User: How does an antibody Fv hold a surface where an exposed tryptophan and other greasy side chains sit right beside both basic and acidic ones? Bulk suits the first, but charges must be matched one by one. The case is TrxA, a thioredoxin-type thiol-disulfide isomerase from an uncultured Caudovirales phage.
Target sequence: MNMKILKFSASWCGPCKMLSMTIKGIEDQIPYPVEEIDIDVNTEMAQKYSIRGVPTMVLVDGDKEVKRKVGAMTTPELKQFLSI
Starting VH and VL: VH: QVQLVQSGGEVKKPGASVKVSCKASGYGYTSKDVSWVRQAPGQGLEWMGWINLIKGNTKYAQKVQGRVSMTIDTHTSTANMELRSLRSDDTAVYYCAKEVFEETGGYFYYAPLVWGQGTTVTVSS VL: DVVMTQSPLSLPVTLGQPASISCRSSQSLLLSDGDNLLSWFQQRPGQSPRRLIYKGSSRASGVPDRFSGSGSGTDFTLKISRVEAEDVGVYYCMQDKQGRLTFGGGTKVEIK

Backbone model:
Amino acid sequence: MNMKILKFSASWCGPCKMLSMTIKGIEDQIPYPVEEIDIDVNTEMAQKYSIRGVPTMVLVDGDKEVKRKVGAMTTPELKQFLSI
Amino acid sequence: QVQLVQSGGEVKKPGASVKVSCKASGYGYTSKDVSWVRQAPGQGLEWMGWINLIKGNTKYAQKVQGRVSMTIDTHTSTANMELRSLRSDDTAVYYCAKEVFEETGGYFYYAPLVWGQGTTVTVSS
Amino acid sequence: DVVMTQSPLSLPVTLGQPASISCRSSQSLLLSDGDNLLSWFQQRPGQSPRRLIYKGSSRASGVPDRFSGSGSGTDFTLKISRVEAEDVGVYYCMQDKQGRLTFGGGTKVEIK
């Protein structure tokens, strides 16, 4: 398995910062690398995954999307998303 | 709150070129992409492509590839679309459009496109 | 590219009565979070298009609640619960899967 998390965000996005803080708070428990992608600069990645909102977390296995969630998450919501 | 204002209508001969400009104003979070869409008389909407206002990279619809150039002027915050080698079937209203973000409970989401007022281009011999 | 098919092409309606417009896509527009890459636009005579619905069913700001969108995947419906005179125009569905936009052929709504 080549699992990773793509975190789509924008520099002007307050909820994106909140999600980053939540991720930081449990980073030792996160089983996948987290890649930050700025939708204003990396248009190709945002289009490839049809990103329509920020923040958006996408769990991928290689190039295949497993699941996604839009919006900032509380710690319980993030653990649920990660299945931890 | 975001408004897109386009340049005025034009009448052109076949074989000529046309340049349509589009300037965004007002308040709101918008995508850095400007899309161009045209509508021939009595017909539906046809996407032509987009340009990213930060990097200047473009994606064009296959039907207009090779004849269209989209550019930006960062000093004036103006997107430009040039269509070359005009034909009578390029007669249409040309729109620019931008995605607008709407804040919704802990995230921002792309609303549908906000559209300019349109620019009528008439190509006639 | 994703092909969008609308029906009917013309929809005469009586004032105050409901109207229903169908849109079908050649590929699923459903994302893994349950949202759909489907928008509806209204174009009044002589005007530029206006946004109505995004995500398949979410109303854009300022859109009256008589407009609703439903459906998922490949089949979508725009409903107007009680048609008003100002609702005359052409309605388009649009998809934006992977950054390429395609539109349905349009449905002309007019008062009979």

Model: On the target, W12, P15 and I39 offer greasy surface, R52 and R68 are positive, and D40 and E65 are negative. The starting VH and VL reach all of them. Keep in mind that the structures and binding results discussed here all come from computation; none was measured in a laboratory.

User: Start with VH E99L/VL K97L. In CDR-H3, E99 forms a salt bridge with target R52; in CDR-L3, K97 only grazes target S50. Could this variant give the binder a tighter hold on the target?

Model: No, a looser hold is predicted, so the working design stays as it was. L99 still lies against target R52 and L97 still grazes S50, but VH K59 loses its hydrogen bond to target Q47. The likeliest reason is that leucine has no charge to offer the arginine, though the two mutations aren't separated.

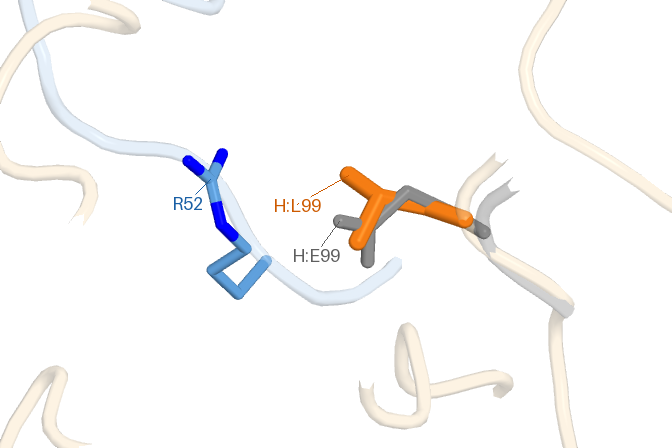
VH E99L beside target R52, with the old side chain gray, the new one orange and the target's residues blue. Throughout, dashed lines are the polar contacts of just the one model drawn; only those that persist from model to model count as bonds in the text.

User: Next, VH F101M/VL D33G/VL L37F. F101 in CDR-H3 covers target W12 and I39. In CDR-L1, D33 lies against target R68, and L37 against S50 and R52. Tell me what this variant does to affinity for the target.

Model: It lowers it, by a wide margin in the predictions, and the working design is kept. The model settles on no reliable arrangement for the complex, so there are no new contacts to read and no mutation to blame.

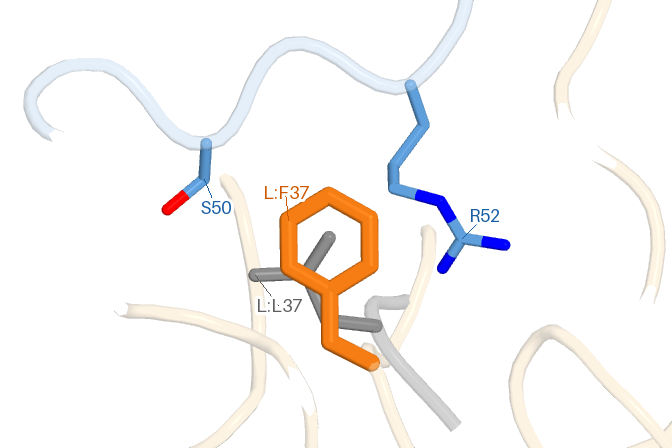
VL L37F near target S50 and R52.

User: Take VH N52S/VH F101Y/VL L31M. N52 in CDR-H2 hydrogen-bonds to target T43, F101 covers W12 and I39, and L31 in CDR-L1 rests on R68. Is the interaction with the target likely to be reinforced?

Model: No, it is likely undermined, and badly. The working design stands. Y101 keeps both of its predecessor's contacts. S52 only brushes target T43, its hydrogen bond gone, and M31 makes just light contact with S50, R52 and R68. VL Q98 also loses its hydrogen bond to the backbone of target K48. Lost polar contacts may explain the drop, but the shares can't be divided.

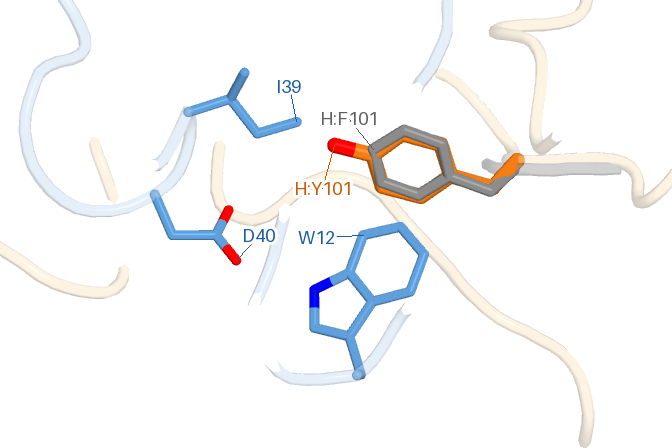
VH F101Y near target W12, I39 and D40.

User: What happens to binding of the target when the binder carries VH Y29F/VL D33T? Y29 in CDR-H1 stacks against target W12, and D33 lies along R68.

Model: Binding probably deteriorates sharply, so neither mutation is carried forward. One removes a hydroxyl and the other a negative charge, but the predicted complex is too uncertain to show which matters.

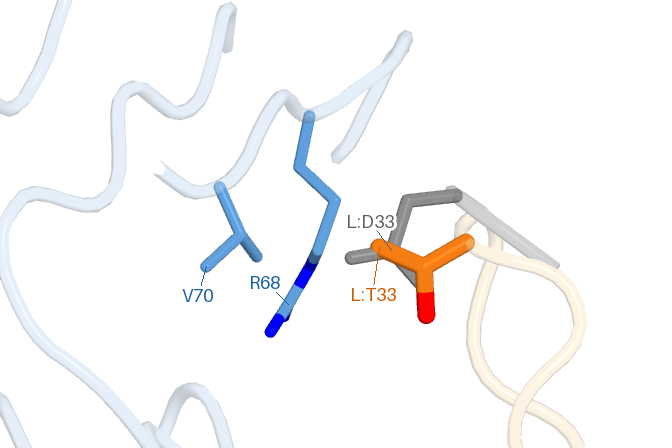
VL D33T near target R68 and V70.

User: Could VH Y110T/VL L31I/VL D96G give a tighter hold? Y110 in CDR-H3 covers target I39 and R52 and pairs with R52 backbone to backbone. L31 rests on R68, and D96 in CDR-L3 forms a salt bridge with R52.

Model: No, the predicted hold is looser, and the working design is unchanged. T110 keeps the backbone pairing and adds side-chain hydrogen bonds to target R52, but it leaves I39. I31 merely skims S50 and R68, and G96 has no lasting contact. Losing the acid opposite R52 is a plausible cause, not an isolated one.

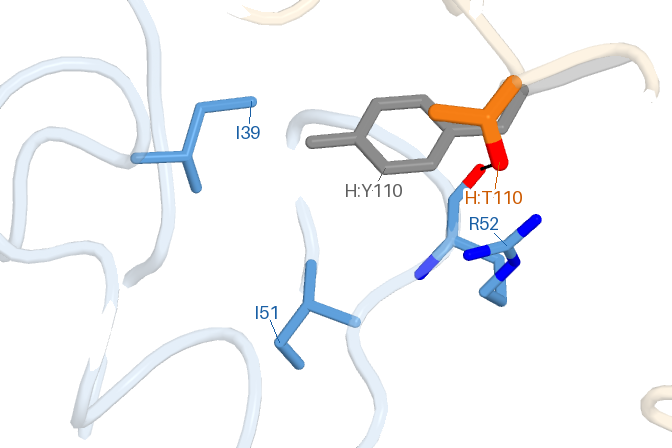
VH Y110T near target I39, I51 and R52.

User: Tell me what VH Y29L/VH Y109F/VL G99A does to affinity. Y29 stacks on target W12, Y109 in CDR-H3 lies on R52, and G99 in CDR-L3 just reaches Q47.

Model: It is predicted to lower it, so the working design remains. L29 loses W12, F109 stays on R52, and A99 now sits against Q47. VL D96 and K97 gain backbone hydrogen bonds to target R52 and S50, but VL Q98 loses its bonds to K48 and S50, and VH K59 its bond to Q47. The lost polar contacts may outweigh the gains.

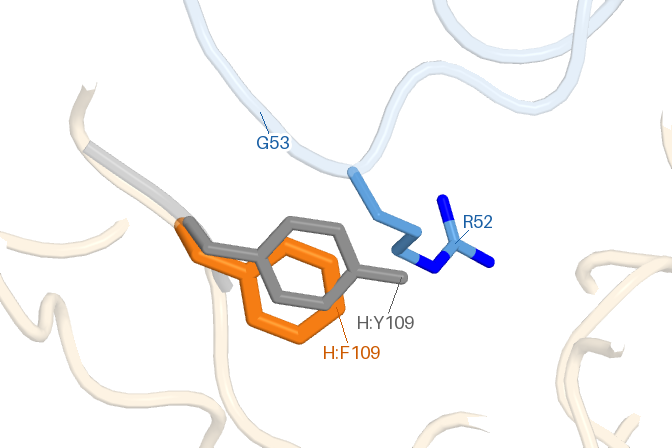
VH Y109F near target R52 and G53.

User: Now VH Y29I/VH F101L/VH Y110D. The old residues touch target W12, then W12 and I39, then I39 and R52, with Y110 also pairing with the backbone of R52. Is the interaction likely to be reinforced?

Model: No, it is likely left about as it is, and the working design is kept. I29 has no steady contact and L101 holds W12 but not I39. D110 gives up the backbone pairing and forms a salt bridge with target R52. That new charge pair may offset some of the lost aromatic contact.

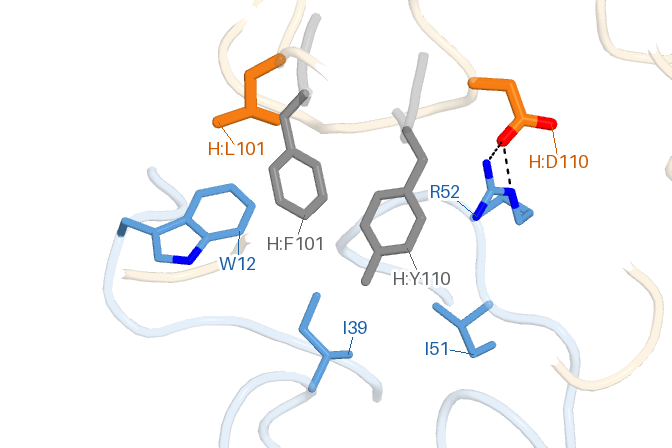
VH Y110D and F101L near target W12, I39, I51 and R52.

User: What happens to binding with VH I54G/VH F108T/VH Y110I? I54 in CDR-H2 rests on target D40. F108 in CDR-H3 covers W12 and P15 and pairs with the backbone of V54; Y110 is as before.

Model: Binding probably stays level, so nothing is carried forward. G54 loses D40, I110 only skims R52 and G53, and T108 swaps its greasy contacts for a side-chain hydrogen bond to the backbone of target V54. Meanwhile VH Y109 moves onto W12, perhaps making up for the missing phenylalanine.

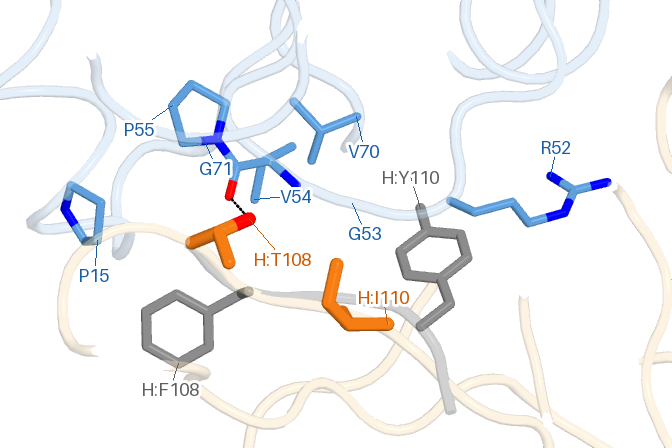
VH F108T and Y110I near target P15, R52, G53, V54, P55, V70 and G71.

User: Could VH G106Y/VL Q98L/VL G99T tighten the hold? G106 in CDR-H3 pairs with the backbone of target A72. The side chain of Q98 hydrogen-bonds to the backbone of K48, while its own backbone bonds to S50. G99 just reaches Q47.

Model: No, a much looser hold is predicted, and the working design stays. Y106 keeps the A72 pairing and T99 settles on Q47, but L98 has no steady contact. Leucine's side chain can't hydrogen-bond, a likely part of the loss, though the bulk of Y106 can't be ruled out.

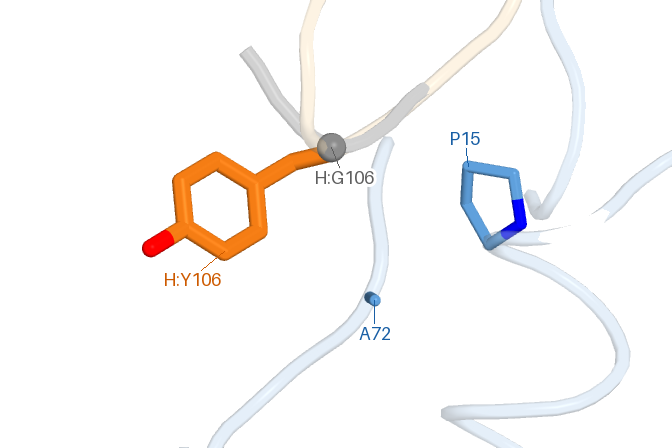
VH G106Y near target P15 and A72.

User: Tell me what VH F101L/VH Y109F does to affinity, given that F101 covers target W12 and I39 and Y109 lies on R52.

Model: The prediction is that it lowers it, so both tested residues revert. L101 keeps W12 and loses I39, while F109 only grazes R52 and G53. Leucine is smaller and not aromatic, so poorer cover of the greasy patch may contribute.

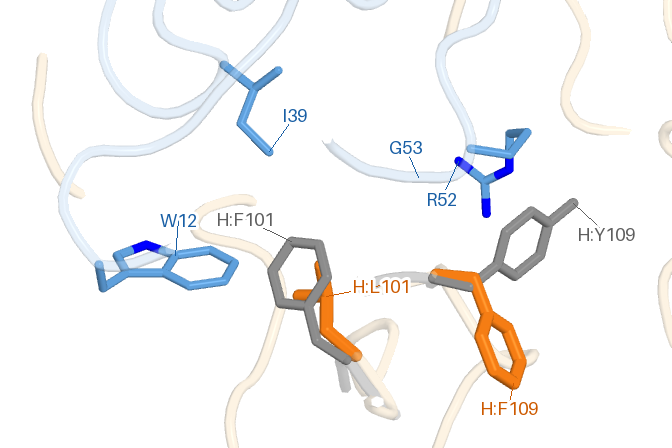
VH F101L and Y109F near target W12, I39, R52 and G53.

User: Is the interaction likely to be reinforced by VL S32D/VL Q98A? S32 in CDR-L1 hydrogen-bonds to target E65 and to the backbone of R68, and touches K67. Q98 bonds to K48 and S50.

Model: No, it is likely undermined, by a large margin, and the working design holds. D32 puts a negative charge close to negative E65, so repulsion is a reasonable suspect. A98 also loses both hydrogen bonds, keeping only faint contact with Q47 and S50.

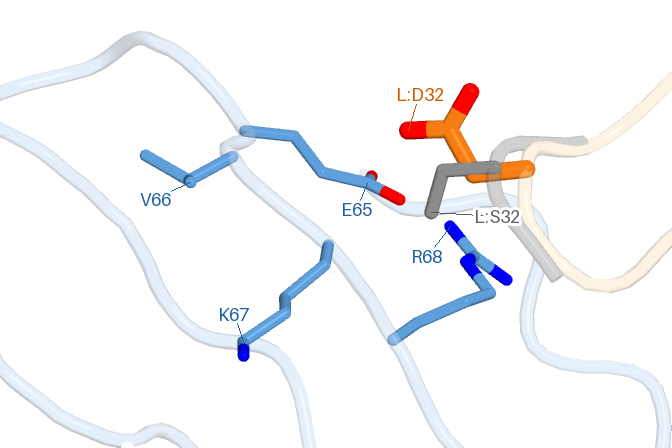
VL S32D near target E65, V66, K67 and R68.

User: What happens to binding with VH Y107W/VH Y109N/VL S32E? Y107 in CDR-H3 covers target V70 and G71, Y109 lies on R52, and S32 has the polar contacts just described.

Model: Binding probably deteriorates greatly, and the working design is retained. W107 keeps V70 and G71, but N109 only skims R52 and G53. E32 presses against target E65, again setting like charges together, which probably hurts; N109 may add to it.

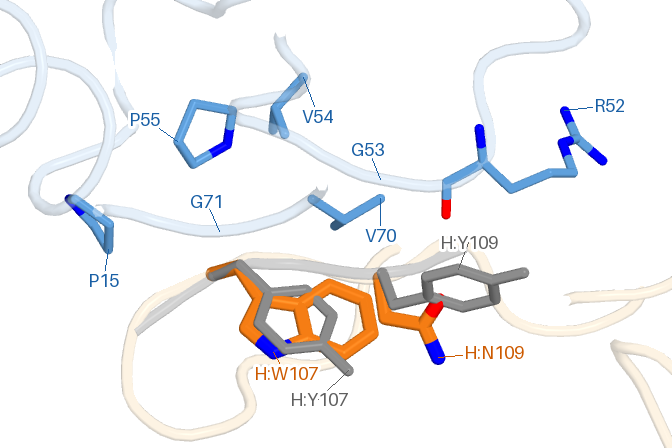
VH Y107W and Y109N near target P15, R52, G53, V54, P55, V70 and G71.

User: Could VH Y110D/VL D33G/VL D96S give a tighter hold? Y110 covers target I39 and R52, D33 lies on R68, and D96 forms a salt bridge with R52.

Model: No, the predicted hold is far looser, and the working design is untouched. The variant adds one acid and removes two near target arginines, but without a dependable modelled complex the cause stays open.

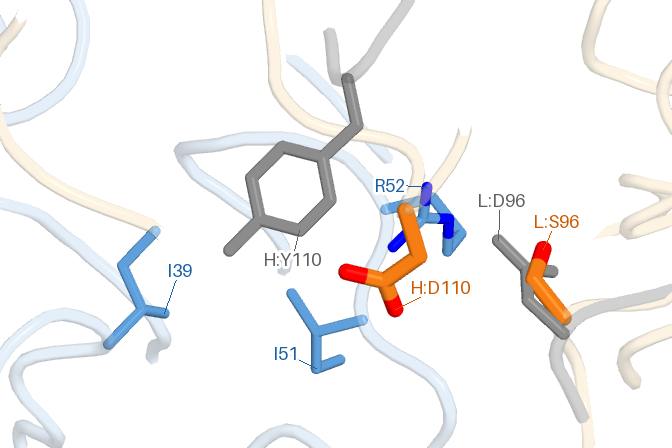
VH Y110D and VL D96S, laid onto the earlier design's pose, near target I39, I51 and R52.

User: Tell me what VH E99D/VH F101Y/VH P112Y does to affinity. E99 forms a salt bridge with target R52, F101 covers W12 and I39, and P112, late in CDR-H3, has no steady target contact.

Model: It is predicted to raise it, so D99, Y101 and Y112 enter the working design. D99 keeps the salt bridge, Y101 keeps W12 and I39, and Y112 still touches nothing steadily. These contacts don't explain the gain.

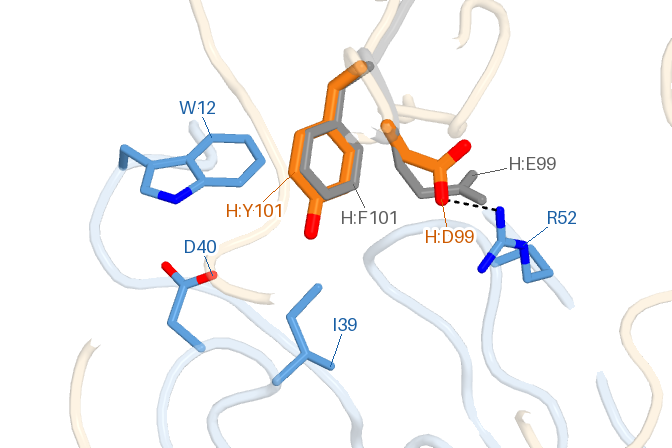
VH F101Y and E99D near target W12, I39, D40 and R52.

User: From there, is the interaction likely to be reinforced by VH Y101W/VH E103K? Y101 covers target W12 and I39; E103, also in CDR-H3, only grazes P15.

Model: Yes, likely reinforced, and both mutations are carried forward. W101 keeps W12 and I39 and spreads to R52, G53 and V54, while K103 still only grazes P15. Tryptophan's larger aromatic surface may help, but the charge reversal at 103 isn't tested alone.

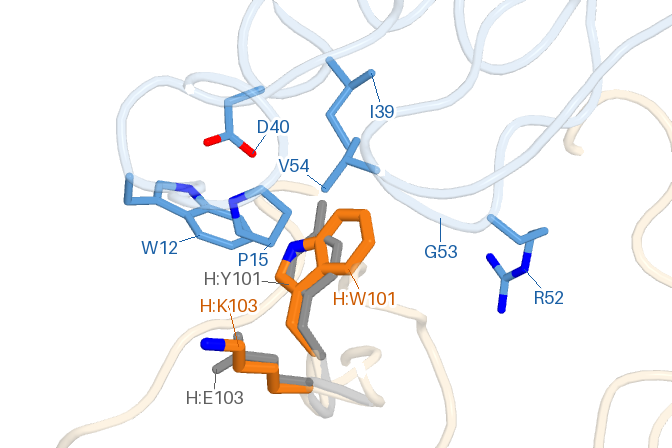
VH Y101W and E103K near target W12, P15, I39, D40, R52, G53 and V54.

User: What happens to binding with VH W101Y/VH T104V/VH F108A? W101 has the broad contacts just listed, T104 in CDR-H3 has no steady one, and F108 covers target W12, C13 and P15 and pairs with the backbone of V54.

Model: Binding probably improves, and all three join the working design. Y101 returns to W12 and I39, V104 stays clear of the target, and A108 makes only light contacts. VH Y109 now lies on W12 and C13. The small alanine may leave room for that tyrosine, though the three mutations aren't separated.

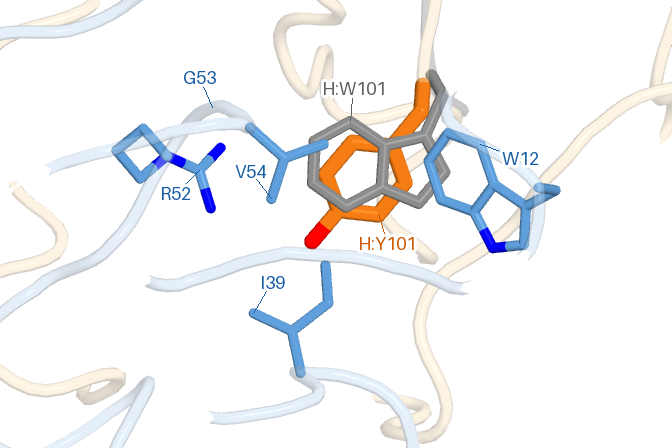
VH W101Y near target W12, I39, R52, G53 and V54.

User: Could VH A108L/VH A111D tighten it? A108 lightly touches target P15, V54, P55, V70 and G71. A111, also in CDR-H3, lies on R52 and pairs with its backbone.

Model: No, a far looser hold is predicted, and the working design stays. L108 rests on G53, V70 and G71, and D111 keeps the backbone pairing while adding a salt bridge to R52. The contacts look richer, so they don't account for the drop.

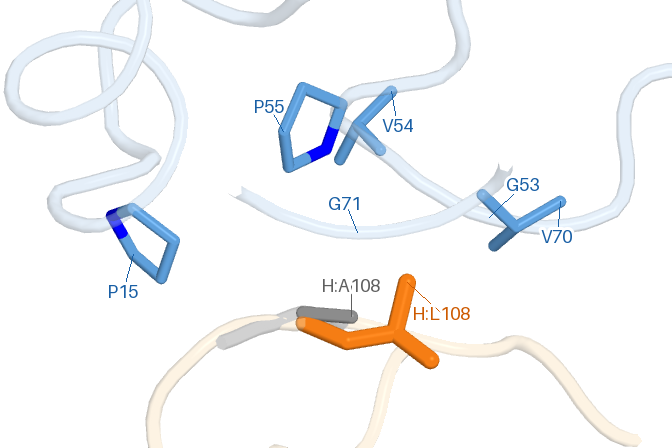
VH A108L near target P15, G53, V54, P55, V70 and G71.

User: Which design is best overall, then?

Model: The one carrying VH E99D/F101Y/E103K/T104V/F108A/P112Y, with VL unchanged. Its binding is predicted to be far better than the start's.
Final VH and VL: VH: QVQLVQSGGEVKKPGASVKVSCKASGYGYTSKDVSWVRQAPGQGLEWMGWINLIKGNTKYAQKVQGRVSMTIDTHTSTANMELRSLRSDDTAVYYCAKDVYEKVGGYAYYAYLVWGQGTTVTVSS VL: DVVMTQSPLSLPVTLGQPASISCRSSQSLLLSDGDNLLSWFQQRPGQSPRRLIYKGSSRASGVPDRFSGSGSGTDFTLKISRVEAEDVGVYYCMQDKQGRLTFGGGTKVEIK

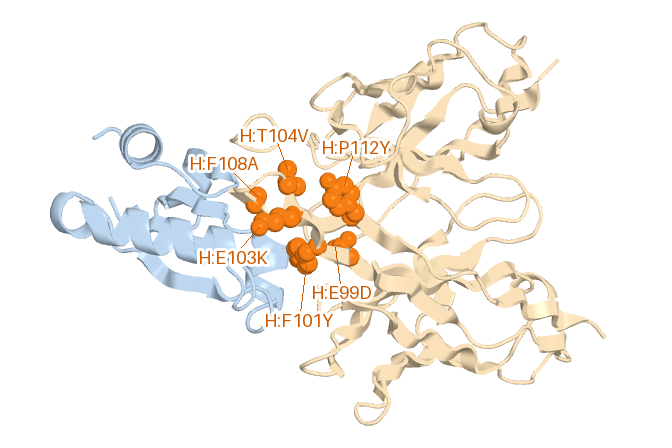
The whole final complex, target pale blue and binder pale orange, with side chains that differ from the start as orange spheres.

User: So what does this target want from a binder?

Model: The predictions favor aromatic side chains over the greasy patch. VH Y101 covers target W12 and I39, and VH Y109 covers W12, C13 and P15. Leucine at 101 never helps, and phenylalanine or asparagine at 109 appears only in losing variants, always with other mutations.

Target R52 wants acids: VH D99 and VL D96. Variants that lose either one fare worse. Yet more acid isn't automatically better, since D110 and D111 bring no predicted gain.

Near target E65, VL 32 should stay small, polar and uncharged; both acids tried there accompany large losses. VL Q98 should keep a side chain that can hydrogen-bond to the backbone of K48, as leucine and alanine both coincide with large losses. VL D33, beside R68, is also best left alone, though its variants are too poorly modelled to say why.

At VH 108, small alanine belongs to the best design and bulkier leucine to a poor one, but neither is tested alone. So match charges, keep the aromatics, and don't judge a mutation by its contacts alone.